Q: Which surface of the target does this binder cover?
The target is the flagellar protein FliS from Bacillaceae: MKMQLTNTEVGMLLIHMGIMRKEIKKALKRNYSLSEAKRQLACYDSIIDLLGRVVDDTKKLCDIDFSDEQKEMLASFIYSYTTIIKQEAGREKIDASDILQAFENIAARLEGGRHAYAETI
The starting binder is a nanobody: QVQLQESGGGLVQPGGSLRLSCAASGSDISDAYLGWYRQPPGKQREWVATIISDGLPVYADSVKGRFAISRDNAKNTVYLQMNDLKPEDTAVYYCNAFLNDERSWGQGTQVTVSS

The predicted pose of the binder on its target:
Amino acid sequence: MKMQLTNTEVGMLLIHMGIMRKEIKKALKRNYSLSEAKRQLACYDSIIDLLGRVVDDTKKLCDIDFSDEQKEMLASFIYSYTTIIKQEAGREKIDASDILQAFENIAARLEGGRHAYAETI
Amino acid sequence: QVQLQESGGGLVQPGGSLRLSCAASGSDISDAYLGWYRQPPGKQREWVATIISDGLPVYADSVKGRFAISRDNAKNTVYLQMNDLKPEDTAVYYCNAFLNDERSWGQGTQVTVSS
């Protein structure tokens, strides 16, 4: 799936997927066998690697080609993370409106995630 | 347990520049995600910039092109160079580190942009 993201959207995904990796690994182990959790985590890491290769602060827009598996993983991440960041922002008294808007825009382009309810913690 | 100490805040005219520093102690920050947040008067703390462990900087749209985040791992320090400052940049600026699955905050430094 080919899509465009702003450099800021790519950067926000890189930051938050990196920070959340340990919690994502725990959730995958909870929902899947060990071998399937490893495969899903490898997909997660492949997204981080792809975003790191395309991010360029000299460009306004980044062209990205996600595989179907990467698209599904990314959609699942966004739905799960939106709940977490709303709670964290409330506790830390942080205005998360920029990040929530960015993730909402990305999710709309992905047309929703097949894993949205399966990633509920 | 990393401890963070900001410095470099002050009063500046619109269009001016300031450089903030954040010295870390207690842990080596080479693997950390390091960032700056700010809290404008009467508002919640908002994200400004992050620099990840490999040195990639990411900025909020409101500061992109005017601010530059950098890190010096040898000095265990992160910086924020702020150029072309505007009254809306007035805030307390906080350093932040995410390291070993823990988030740490500095005490903050006041930046005031006023004519």

A: It covers a largely nonpolar helical face running from target T8 through I15 and I19 to K22, along with nearby stretches around V55 and I94. Numbering is sequential along each chain, without an antibody scheme. All structures and outcomes here are computed, and none has been measured. Each mutant is built on and compared with the reference, the best design so far.

Q: Binder T50, in CDR2, packs against target I15. What would you expect T50→L to do to binding?

A: Probably weaken it greatly. The model finds no convincing placement for this mutant. Leucine is longer and lacks threonine's hydroxyl, so it may fit this spot poorly.

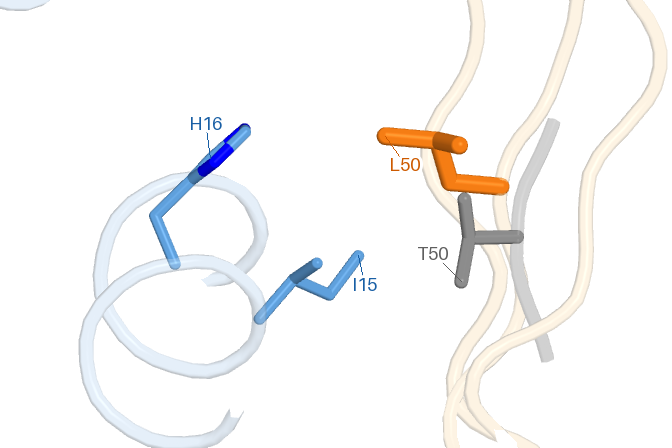
T50→L near target I15 and H16, with the old side chain gray, the new one orange and target residues blue. Here and below, any dashes link polar atoms that lie close in one sampled model; a bond that most other predictions lack is treated as absent in the text.

Q: Binder Y59, in CDR2, only grazes target T8. Suppose Y59→R were introduced. What would happen?

A: Binding would likely improve, and this becomes the reference. R59 forms a salt bridge with target D57, and binder K64 gains a hydrogen bond to the backbone of target K59. Trading a marginal contact for a charge pair plausibly helps.

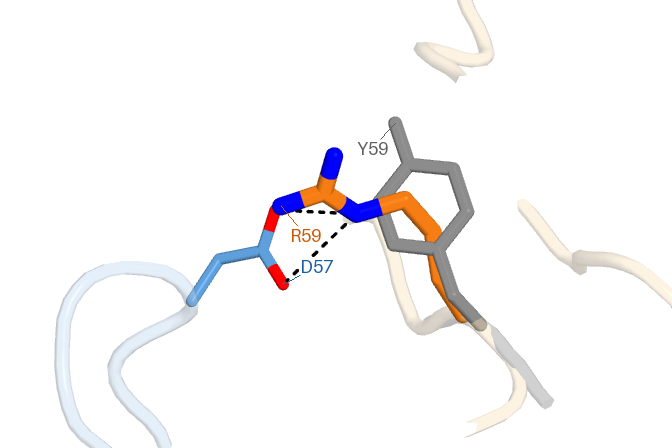
Y59→R beside target D57.

Q: Binder Y33, in CDR1, lies on target I15, G18 and I19. Binder V58 contacts target G11 and I15, and binder F98 contacts target I19. Explain briefly how Y33→R/V58→I/F98→I changes binding.

A: It is predicted to erode binding severely, leaving no reliable pose. All three mutations alter the nonpolar contact with the helix, and one brings a charge to it, but their effects cannot be separated.

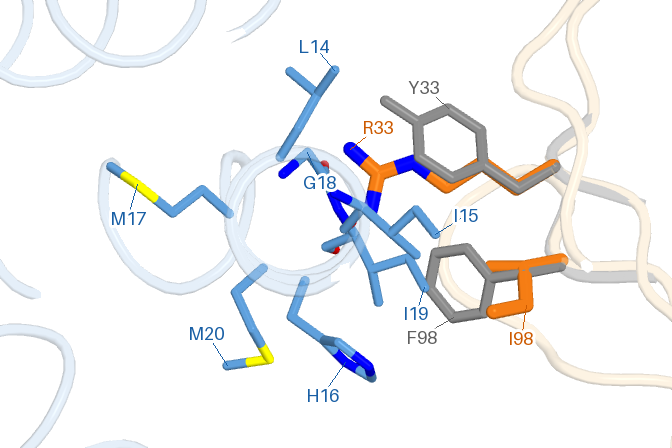
Y33→R and F98→I, laid onto the reference pose, with target L14 through M20.

Q: Identify the impact of Y33→V alone, replacing the ring that covers target I15, G18 and I19.

A: Predicted binding strength decreases sharply. V33 just brushes target I15 and no longer packs on the other two. Glycine has no side chain, so target G18 leaves a shallow hollow that a ring can cover and valine is probably too short to fill.

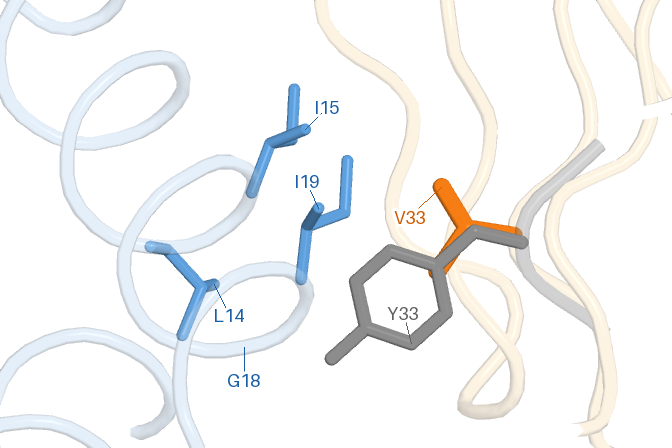
Y33→V with target L14, I15, G18 and I19.

Q: Does the binder do better with Y33→L, a longer nonpolar side chain for that same patch?

A: No, far worse in the prediction, with no dependable pose. Being nonpolar seems insufficient here, which suggests that tyrosine's flat shape, reach or hydroxyl matters.

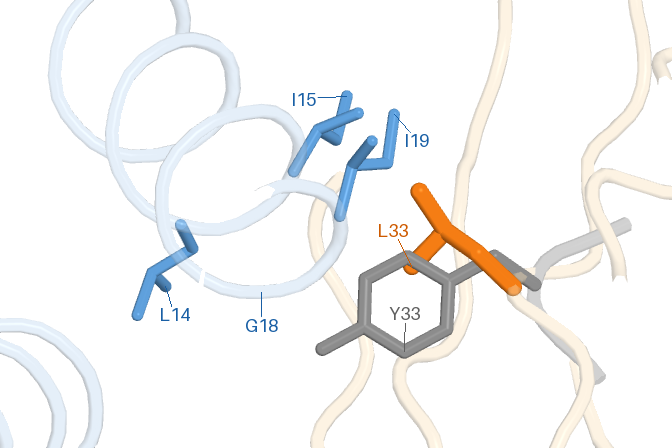
Y33→L with target L14, I15, G18 and I19.

Q: Binder L56, in CDR2, rests against target V55. What would you expect from L56→T?

A: Probably stronger binding, and the reference now carries Y59→R/L56→T. T56 makes only faint contact with target V55, so the contacts don't explain the gain. A smaller, polar residue may simply suit this edge of the interface.

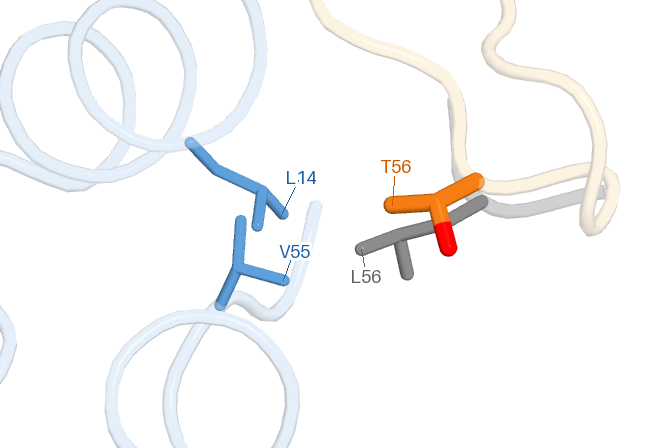
L56→T near target L14 and V55.

Q: Besides Y33 on the helix, the reference has P57 skimming target D57, and D101 in CDR3 near the like charge of target E23. Suppose Y33→I/P57→L/D101→N were introduced. What would happen?

A: Binding would probably weaken greatly, and no credible complex emerges. Losing Y33 could be enough, given the single mutants. Any benefit from removing the charge on binder D101 is hidden.

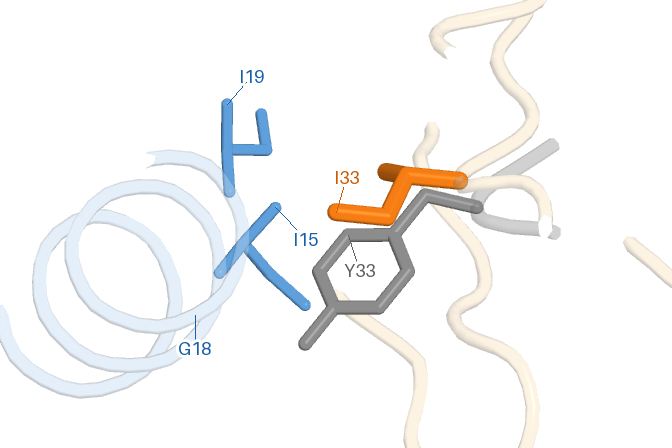
Y33→I with target I15, G18 and I19.

Q: Binder T50 still contacts target I15. Explain briefly how T50→L changes binding in the present reference.

A: It again erodes predicted binding severely, with no trustworthy pose. The mutations at binder positions 56 and 59 apparently do nothing to accommodate leucine.

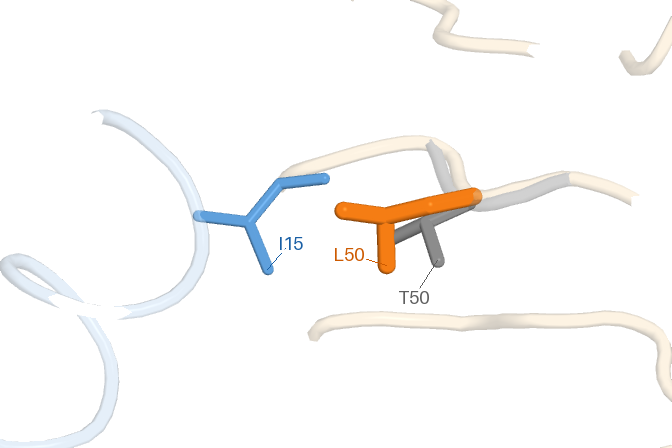
T50→L, laid onto the reference pose, beside target I15.

Q: Binder Y33 covers the helix, I52 packs against target L14, and R103 in CDR3 forms a salt bridge with target E88. Identify the impact of Y33→K/I52→A/R103→Q.

A: Computed binding strength falls steeply, and the binder's placement becomes uncertain. The mutant gives up a ring, a nonpolar contact and a charge pair together, so no single mutation can be blamed.

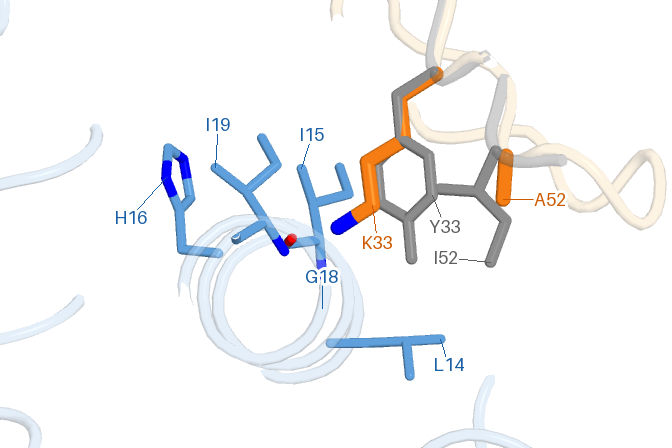
Y33→K and I52→A, laid onto the reference pose, with target L14, I15, H16, G18 and I19.

Q: Binder S53 has no lasting target contact, R59 pairs with target D57, and F98 in CDR3 packs against target I19. Does the binder do better with S53→P/R59→S/F98→V?

A: Yes, it is predicted to bind better, and all three join L56→T in the reference. P53 makes no lasting contact either, and V98 keeps the packing on target I19. S59 hydrogen-bonds to target D57 in two ways, one involving backbone, while binder K64 now supplies the salt bridge to it. That network may help, as might proline stiffening CDR2, but none of the three is isolated.

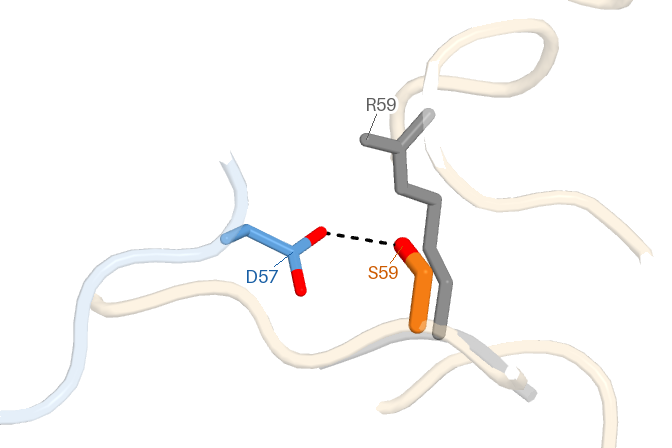
R59→S beside target D57.

Q: Binder R103 now pairs with target E88 and packs against target E92. What would you expect R103→K to do?

A: Probably next to nothing, so the reference stays. K103 forms its salt bridge with target E92 instead, and binder R45 loses a backbone hydrogen bond to target K93. Either positive side chain seems able to find a partner on this acidic patch.

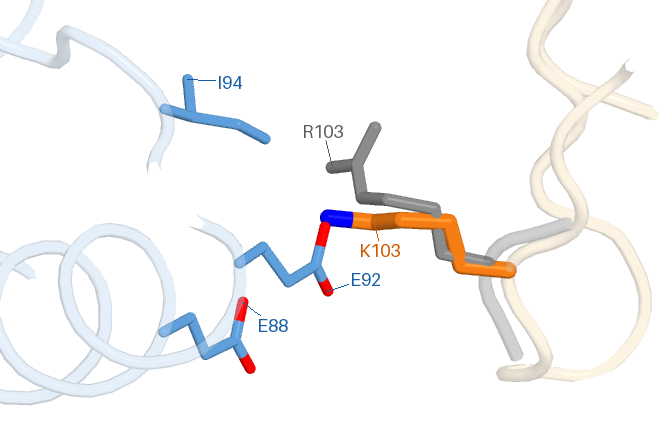
R103→K with target E88, E92 and I94.

Q: Binder V58, in CDR2, sits against target G11 and I15. Suppose V58→R were introduced. What would happen?

A: Binding would probably become much weaker, and the model cannot settle on a pose. Target G11 lets the helix come close, likely leaving a snug nonpolar space unsuited to a long, charged side chain.

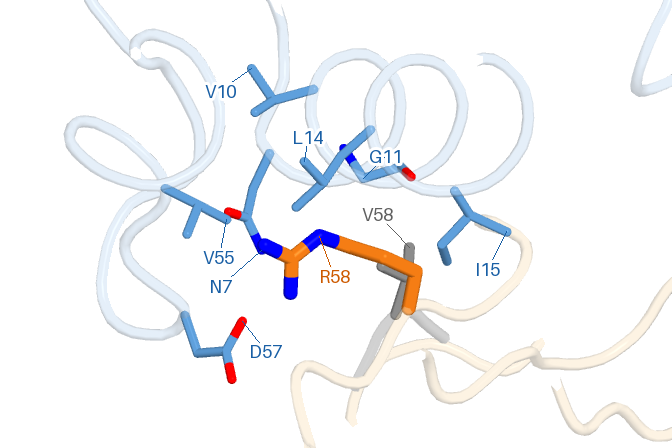
V58→R with target N7, V10, G11, L14, I15, V55 and D57.

Q: Explain briefly how T50→D, at the contact with target I15, changes binding.

A: It erodes predicted binding, though less drastically than leucine. D50 still packs against target I15, but the backbone bond between binder R45 and target K93 disappears. A carboxylate against a nonpolar side chain probably sheds water without gaining a partner.

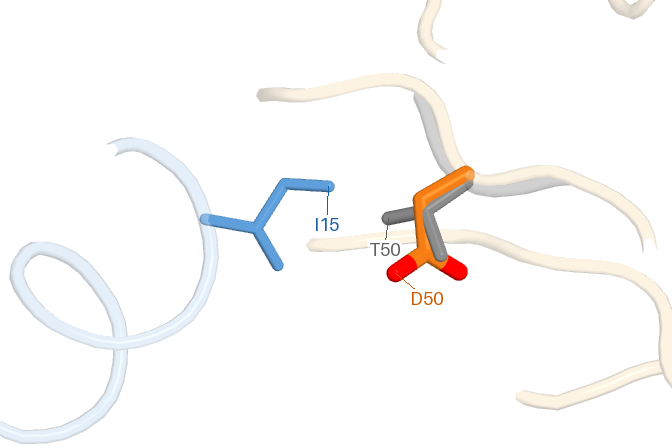
T50→D beside target I15.

Q: Identify the impact of V58→N, where valine touches target G11 and I15.

A: Modelled binding strength drops a long way. N58 keeps both contacts and adds a hydrogen bond to the backbone of target T8, but binder S59 loses both bonds to target D57. A polar group seems to suit this space poorly and may unsettle its neighbor, so the new bond is a bad trade.

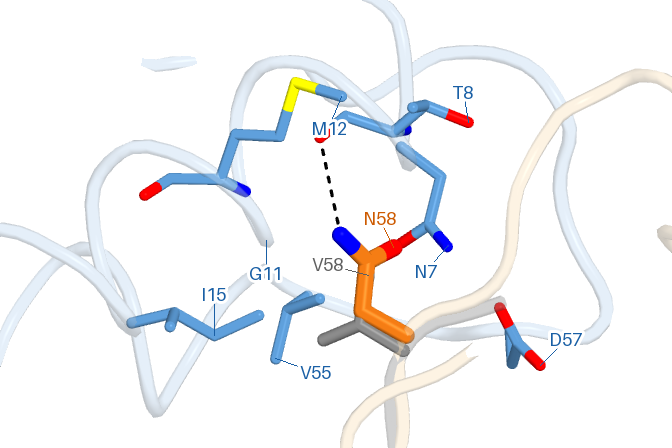
V58→N with target N7, T8, G11, M12, I15, V55 and D57.

Q: Does the binder do better with T50→W, putting a large ring where threonine meets target I15?

A: No, it is expected to bind worse, even though W50 reaches both target I15 and I19. The contacts don't explain the loss. Since tryptophan does less harm than leucine, size alone cannot be the rule, and threonine's particular shape and polarity may be what fits.

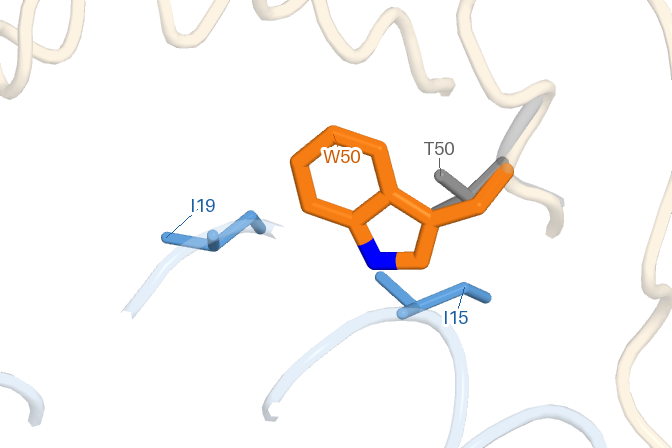
T50→W with target I15 and I19.

Q: Binder S59 hydrogen-bonds to target D57. What would you expect S59→F to do?

A: Probably very little, and serine stays. F59 packs against target D57 and makes a backbone hydrogen bond to target T8, while binder K64 loses its salt bridge. The new contacts may offset the lost ones, so this position has more than one workable arrangement.

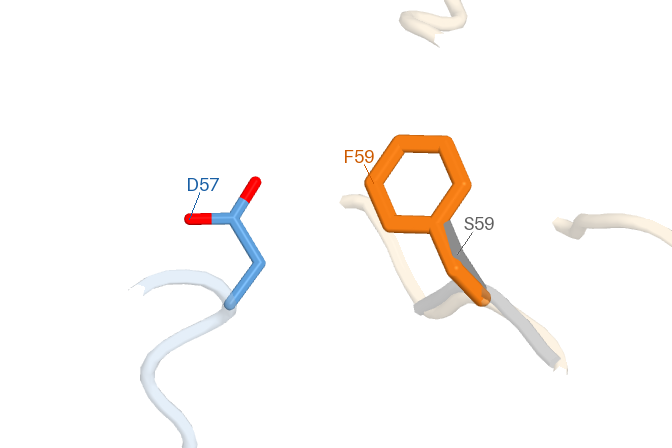
S59→F beside target D57.

Q: Suppose R103→I were introduced, where arginine engages target E88 and E92. What would happen?

A: Binding would probably weaken. I103 holds no consistent contact with the target. As lysine is tolerated, the likely requirement is a positive charge on a side chain long enough to reach the glutamates.

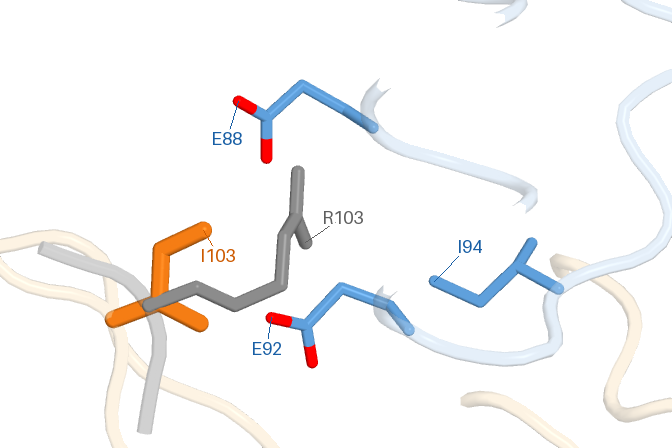
R103→I with target E88, E92 and I94.

Q: Explain briefly how Y33→S changes binding, given tyrosine's contacts with target I15, G18 and I19.

A: It is predicted to erode binding severely, with no well-defined pose. Serine offers a hydroxyl but little surface, so a hydroxyl alone apparently cannot stand in for the ring.

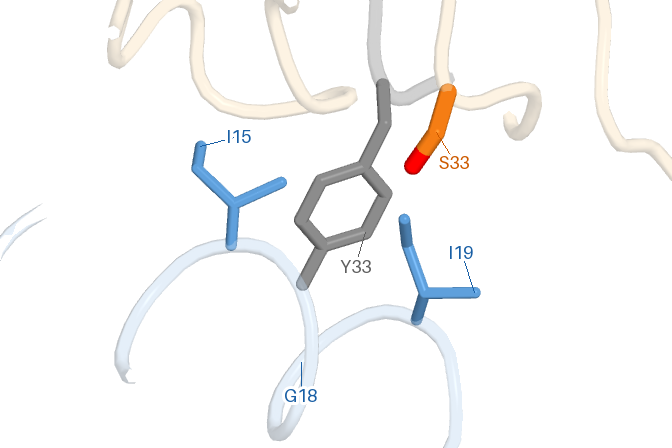
Y33→S with target I15, G18 and I19.

Q: Binder D28, in CDR1, makes no regular target contact, V98 packs against target I19, and R103 engages target E88 and E92. Identify the impact of D28→S/V98→Y/R103→K.

A: Predicted binding strength is essentially unaffected, and the reference stays. S28 remains out of contact, Y98 packs against target I19, and K103 pairs with target E92. Binder R45 and W105 lose hydrogen bonds to target K93 and E92 respectively, and binder E46 comes near the like charge of target D95. R103→K is neutral alone, so the other two are probably tolerated, unless their effects cancel.

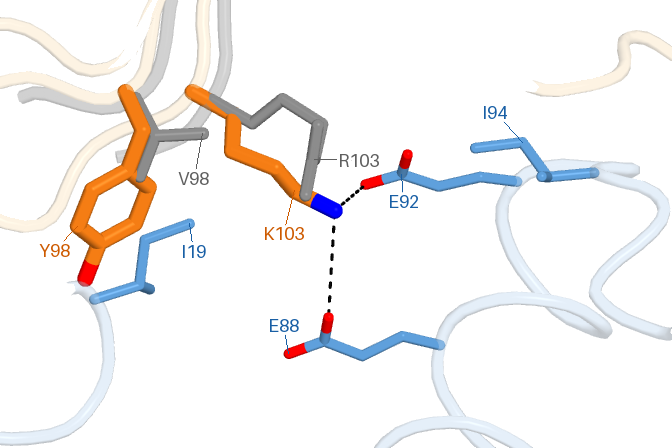
V98→Y and R103→K with target I19, E88, E92 and I94.

Q: Which design is best overall?

A: The one carrying S53→P/L56→T/Y59→S/F98→V. It is predicted to bind far better than the start, with a confidently modelled interface.
Its sequence is: QVQLQESGGGLVQPGGSLRLSCAASGSDISDAYLGWYRQPPGKQREWVATIIPDGTPVSADSVKGRFAISRDNAKNTVYLQMNDLKPEDTAVYYCNAVLNDERSWGQGTQVTVSS

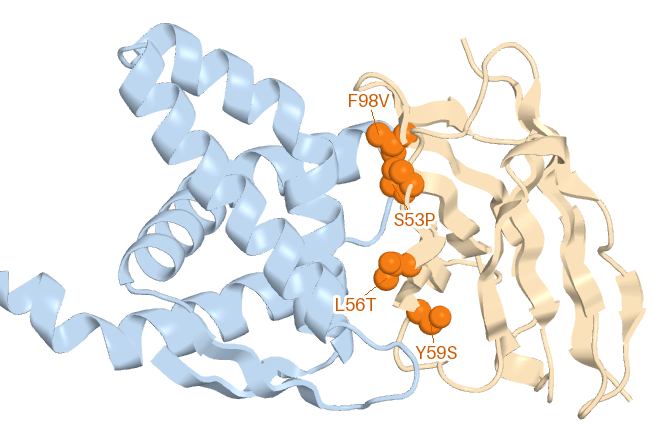
The final complex, target pale blue and binder pale orange, with side chains that differ from the start as orange spheres.

Q: What does this target want from a binder?

A: The predictions favor a close fit over the helix at target G11, I15, G18 and I19. That means tyrosine at binder 33, threonine at 50 and the small, nonpolar valine at 58. Binder 98 seems more forgiving, as phenylalanine, valine and tyrosine all reach target I19.

Around that core, they favor partners for the acidic residues: arginine or lysine at binder 103 for target E88 or E92, and binder S59 with K64 for target D57, though phenylalanine at 59 does about as well. Threonine is preferred to leucine at binder 56. The nanobody's framework also takes part, with W47 on target M12, Y37 and W105 on target I94, and R45 bonding backbone to backbone with target K93 and D95, although no mutant tests these.

The predictions argue against giving up the ring at binder 33, placing leucine, aspartate or tryptophan at 50, putting polar or charged side chains at 58, and swapping the charge at 103 for a short nonpolar group. An extra contact is not enough reason to replace a residue that already fits the helix.